Student: The target is the uncharacterized protein MG376 from Mycoplasma genitalium: MLNCVFLEGEIESTKWSHKKTGFLVTIKQKRLFGERSFTDFFVFYANGQLAFELEAYTQKFKTISIEGILRTYLEKRSGIWKTTIEVVKIMKPNSKVMIDYQES

The starting nanobody is: DVQLVESGGGLVQAGGSLRLSCAASGFTFSSYTMLWGRQAPGKGREWVSVISSDGSRTAYASSVKGRFTISRDNAKNTLYLQMNNLKPEDTALYYCAKLEREDSRSFSYSWGQGTQVTVSS

Folding the sequences together gives this model.
Amino acid sequence: MLNCVFLEGEIESTKWSHKKTGFLVTIKQKRLFGERSFTDFFVFYANGQLAFELEAYTQKFKTISIEGILRTYLEKRSGIWKTTIEVVKIMKPNSKVMIDYQES
Amino acid sequence: DVQLVESGGGLVQAGGSLRLSCAASGFTFSSYTMLWGRQAPGKGREWVSVISSDGSRTAYASSVKGRFTISRDNAKNTLYLQMNNLKPEDTALYYCAKLEREDSRSFSYSWGQGTQVTVSS
């Protein structure tokens, strides 16, 4: 089943979830539509070991690329279905080593 | 030079407990996220538990959650893993690891040599 998201952007903010197990990152993207400029904000998260890697990455770099998947949950307070982005992989910039983009 | 020396492994019967220790040297221990991993015979290495530099945040693999507790003592440069209610599937070589922050690469880990845990049924 296809469920895959690729996102890249400038890191706007980060925080740990209330449960201390999830790390959330908000990125921003600028896009042009005709002569106008828009900014989109996307939130994604990771749990477990990847949450700690994500935190370490965001402390060192200003931009980030991720592969993720769409998840849903029913928010108990509102009864509304919410969509979230769970990180599967941190995609690293190939700014210093050309070989990295060829190893997969 | 980073050195990570695990100890406390051994042979234990199912349902038993062990406490692993990892003595760290050659770096500022209190500045780094630390991790326990394990490798069972014929399998790849897997993460077990991770703890933030100040100890305030932890995470566990689903297979060990509720049974294992990671902790650290930054004054003694020591990482711990308390393992309770051990099962035969916990039999593995257990590794201490330091999460590296590389300039030019993705994340990597510095690993110790490991301590063997064997759980008899």

Every structure and every verdict on binding here comes from computation rather than measurement.

Numbering sequentially along each chain, what do the binder substitutions V50F, S104E and R105Y do?

Tutor: Their predicted effect is negative. Neither the starting nanobody nor this mutant has a reliable position on the target, so contacts cannot explain why. The start remains the parent sequence, the best design so far.

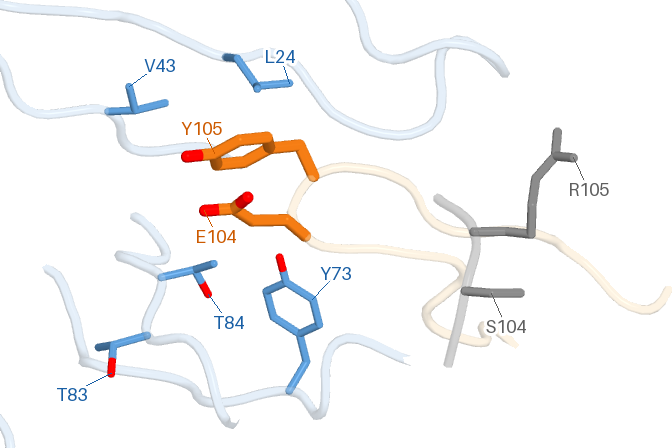
Binder R105Y and S104E near target V43, Y73 and T83, with the old binder overlaid on the new pose, old side chains gray, new ones orange and target residues blue. Each close-up shows one of several predicted models, with close polar atoms joined by dashes; the discussion ignores those that don't recur across predictions.

Student: What about T33I, R57D and Y109R?

Tutor: This mutant also has a negative predicted effect. It alters all three CDR loops, but its placement is still too uncertain to suggest a cause.

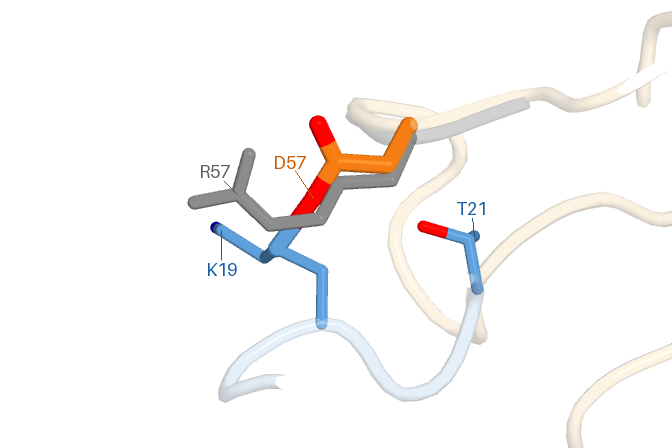
Binder R57D near target K19 and T21, with the old binder overlaid on the new pose.

Student: And S52N, R101F and F107L?

Tutor: The predicted effect is strongly positive, making this the parent sequence. A defined interface appears along a target helix. In CDR2, N52 lies against target F52 and hydrogen-bonds to target E55. In CDR3, F101 nestles among target A56, Y57, K60 and F61, while L107 meets target E53. Phenylalanine plausibly suits that largely nonpolar patch, although no single substitution can take the credit.

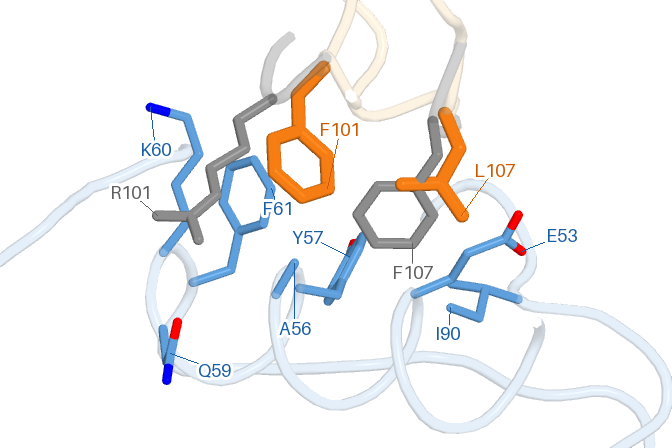
Binder R101F and F107L with target E53, A56, Y57, K60 and F61.

Student: How does that parent respond to T33L, F101D and R105Y?

Tutor: With a large negative predicted effect, and the binder loses its clear placement. In the parent, T33 only grazes the target, but R105 rests on target Y57, F61 and P93 and hydrogen-bonds to Y57 and T63. Replacing that arginine while putting a charged aspartate at the nonpolar patch may remove two supports together.

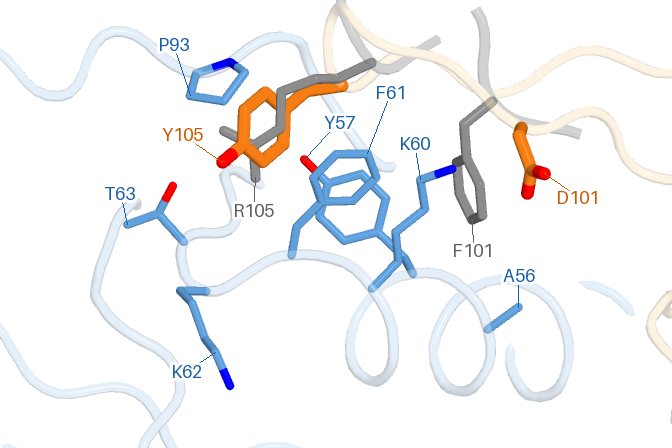
Binder R105Y and F101D with target A56, Y57, F61, T63 and P93.

Student: What happens with L99Q, F101R and R105F?

Tutor: The prediction is sharply negative, with no dependable arrangement of the complex. The parent's L99 leans on target E53, so three contacting side chains change at once. Two become more polar, and phenylalanine cannot supply the side-chain hydrogen bonds of binder R105. Any of these could contribute.

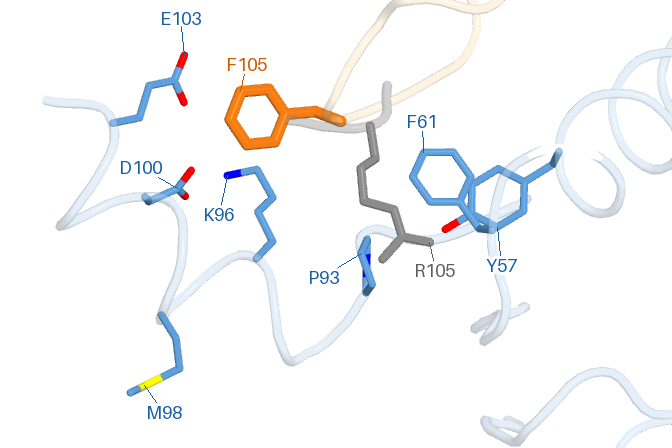
Binder R105F with target Y57, F61 and P93.

Student: Suppose the substitutions are N52S, F101R and R105Y.

Tutor: The predicted effect is roughly neutral, so the parent sequence stays. Binder S52 still touches target F52, and binder Y105 covers target F61 and P93, but the old hydrogen bonds from both positions disappear. Binder R101 hydrogen-bonds to target Q59 and, through its backbone, to K60, while binder W47 and A59 reach target G48. These gains may offset the losses.

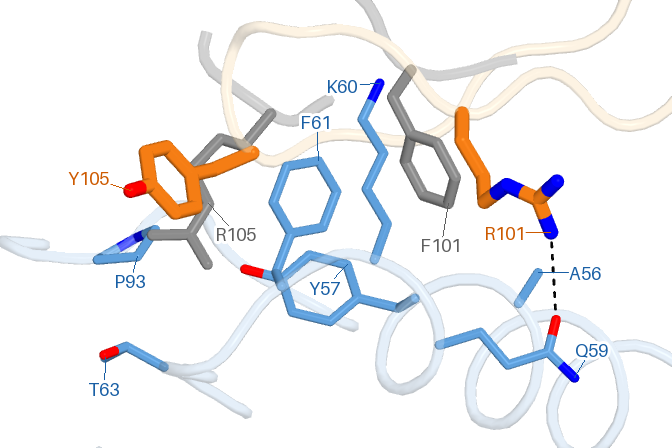
Binder R105Y and F101R with target Q59, K60, F61 and P93.

Student: How about S53P with R105Y?

Tutor: Probably negative, though this prediction carries some doubt. Binder position 53 only brushes the target with either residue. Binder Y105 sits against target K92 and P93, giving up arginine's hydrogen bonds to Y57 and T63. A new backbone hydrogen bond from binder S104 to target Y57 may not fully compensate.

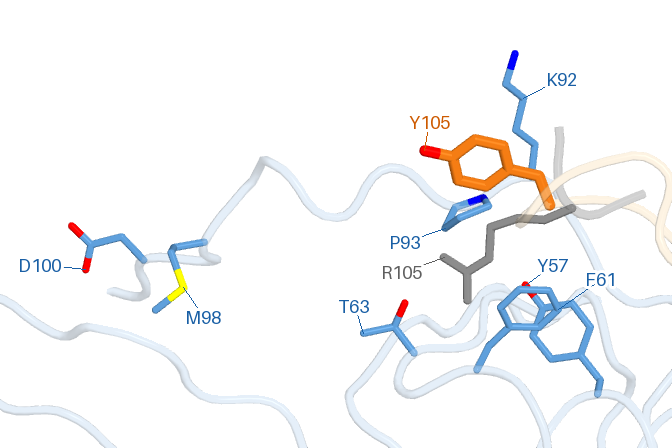
Binder R105Y with target Y57, T63, K92 and P93.

Student: And N52S with R105Y?

Tutor: That pair has a strongly negative predicted effect. The hydrogen bonds to target E55 and T63 from these positions vanish, and a new salt bridge between binder R57 and target E55 apparently cannot make up for them. This mutant differs from the neutral one only in having F101 instead of R101, so arginine is preferred there in this setting. Phenylalanine is not always the better choice.

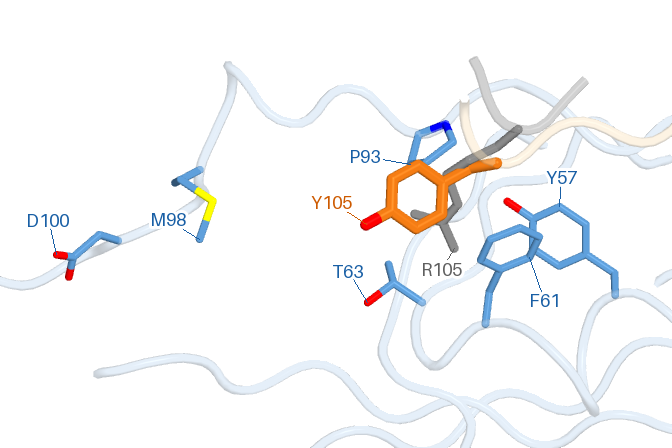
Binder R105Y with target Y57, F61, T63 and P93.

Student: What do R57W and L107W do?

Tutor: Their predicted effect is large and negative. In the parent, R57 lies against target W16, K20 and F52, and L107 against target E53. Removing the positive charge near target K20 might seem helpful, yet the mutant has no convincing placement. One or both tryptophans may be too bulky.

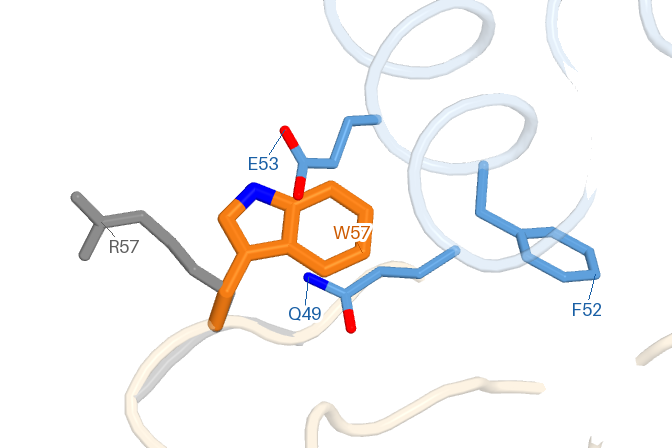
Binder R57W near target Q49, F52 and E53, with the old binder overlaid on the new pose.

Student: What of N52Y and R105V?

Tutor: The prediction is heavily negative, and the binding geometry becomes uncertain. Valine lacks the reach and polar groups that binder R105 uses at target Y57 and T63, while tyrosine may fit poorly where the smaller asparagine meets target F52 and E55.

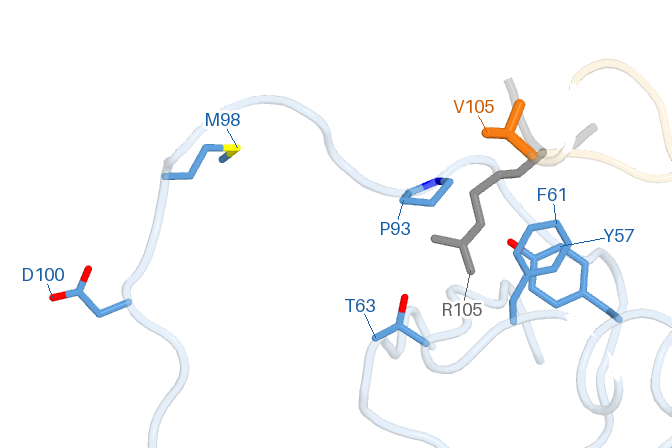
Binder R105V with target Y57, F61, T63 and P93.

Student: How do T33Y, F101V and R105Y fare?

Tutor: The predicted effect is positive, and this mutant becomes the parent sequence. Where threonine hardly reaches, binder Y33 spreads over target F52, E55 and A56 and hydrogen-bonds to E55 and Q59. The smaller V101 retains contact with target A56, K60 and F61 and adds a backbone hydrogen bond to K60, which also forms a salt bridge with binder D103. Binder Y105 loses arginine's hydrogen bonds, so the gains around positions 33 and 101 plausibly outweigh a cost there.

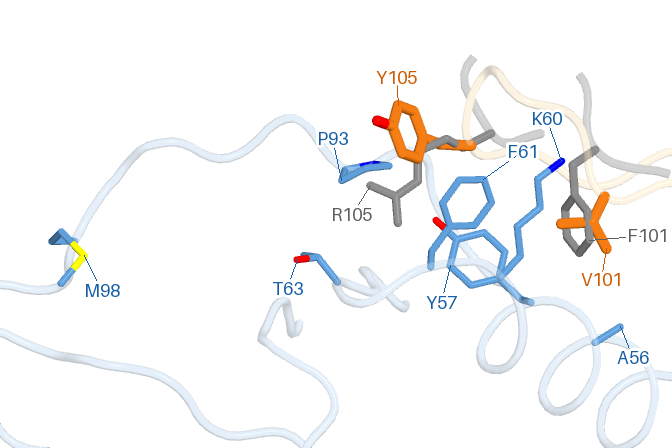
Binder R105Y and F101V with target A56, K60, F61 and P93.

Student: From this parent, what follows from L35N and S106L?

Tutor: A negative predicted effect. Binder L35 rests against target Q49, which asparagine scarcely touches. Binder L106 gains contact with target K92, whereas serine only skims target Y57. The packing lost at position 35 may matter more than this addition.

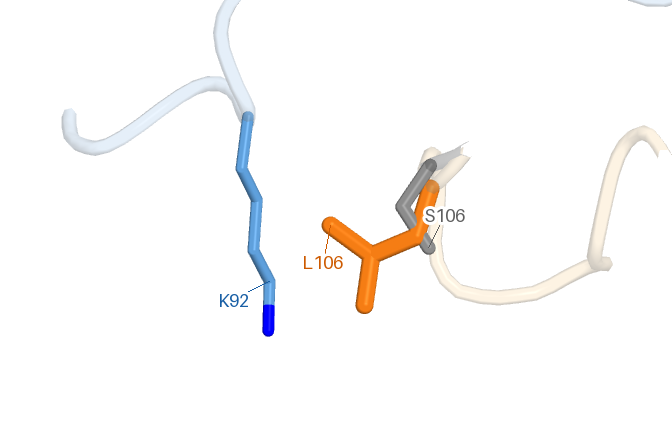
Binder S106L with target K92.

Student: What about V50F, E100D and E102D?

Tutor: These come out strongly negative in the prediction. Binder V50 already meets target F52. The larger phenylalanine also reaches target Q49, but binder L35, N52 and A59 lose their respective contacts with target Q49, F52 and G48, which suggests crowding. The acidic positions have little direct contact before or after, although shortening them could affect CDR3's shape.

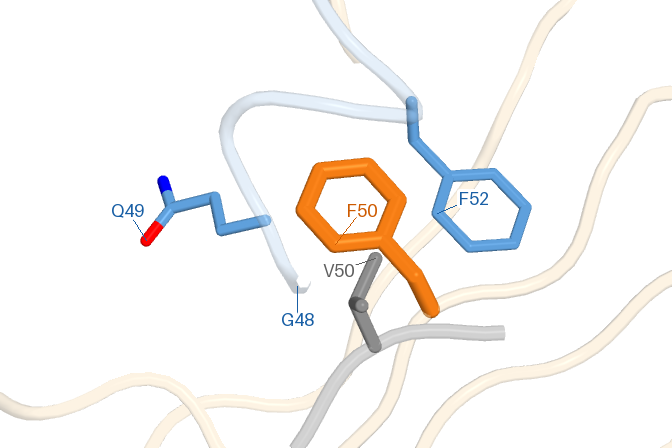
Binder V50F with target G48, Q49 and F52.

Student: And S53P with Y105R?

Tutor: Here the predicted effect is positive, and both pass into the parent sequence. Binder R105 keeps tyrosine's contacts with target F61 and P93, adds packing against Y57, and restores hydrogen bonds to Y57 and T63, including the T63 backbone. Binder position 53 has no consistent target contact either way. Arginine is therefore the likelier cause, though proline could influence the loop.

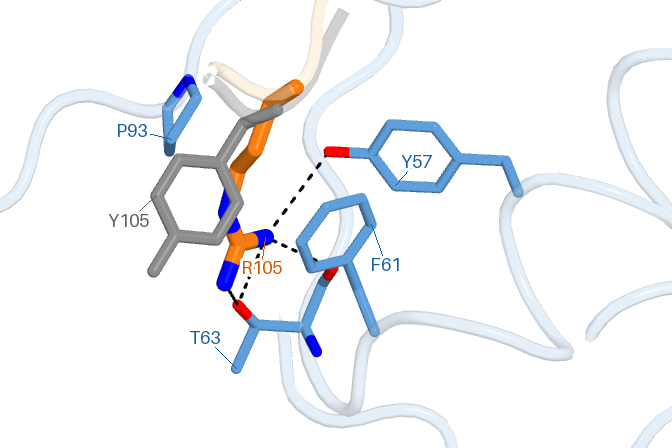
Binder Y105R with target Y57, F61, T63 and P93.

Student: What happens with R57M, A59M and L99V?

Tutor: The predicted effect is very negative, leaving no trustworthy placement. In the parent, R57 contacts target W16 and F52, A59 also meets target F52, and L99 lies against target E53. Changing the first, enlarging the second and shortening the third may spoil the fit along the helix.

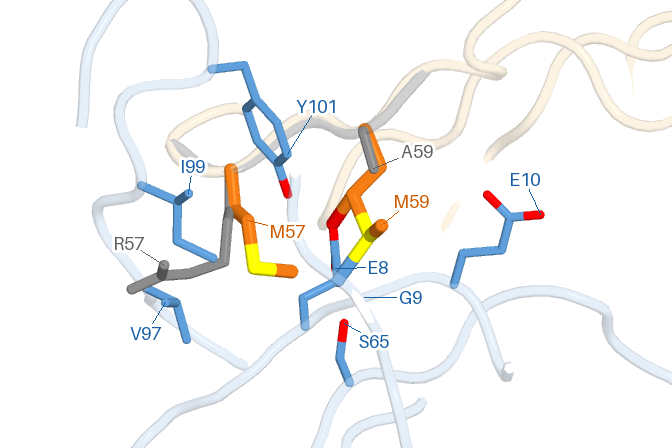
Binder R57M and A59M near target E8, E10 and I99, with the old binder overlaid on the new pose.

Student: Which design is best overall?

Tutor: The current parent sequence, which carries T33Y, S52N, S53P, R101V and F107L relative to the start and is predicted to be far better: DVQLVESGGGLVQAGGSLRLSCAASGFTFSSYYMLWGRQAPGKGREWVSVINPDGSRTAYASSVKGRFTISRDNAKNTLYLQMNNLKPEDTALYYCAKLEVEDSRSLSYSWGQGTQVTVSS

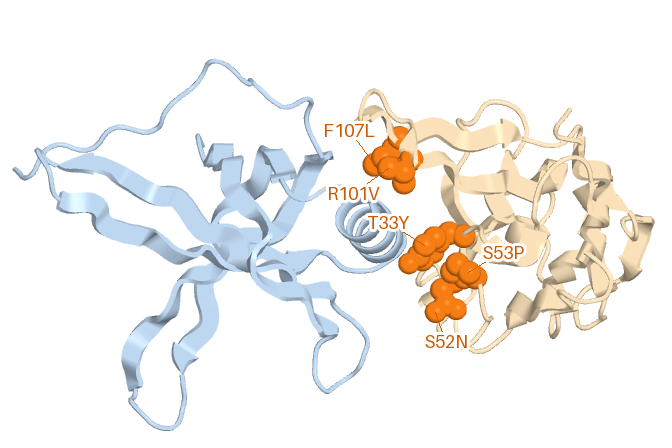
The final complex, with the target pale blue, the binder pale orange and side chains that differ from the start as orange spheres.

Student: What does this target want from a binder?

Tutor: The predictions favor close packing along the target helix from Q49 to K60, supported by hydrogen bonds. In the best design, binder Y33 bonds to target E55 and Q59, while binder V50, N52, R57 and A59 surround target F52. Binder L35 and W47 meet target Q49, and binder L99, L107 and Y109 cover target E53.

Further along CDR3, they favor a compact valine at 101 alongside Y33, an acidic D103 facing target K60, and arginine at 105, whose long side chain both packs and hydrogen-bonds around target Y57 and T63. Tyrosine at 105 is tolerated only in some combinations.

They disfavor mutants that add bulk at binder positions 50, 52, 57, 59 or 107, replace the leucines at 35 or 99, or put aspartate at 101. Those substitutions all come in groups, so each individual warning is an inference.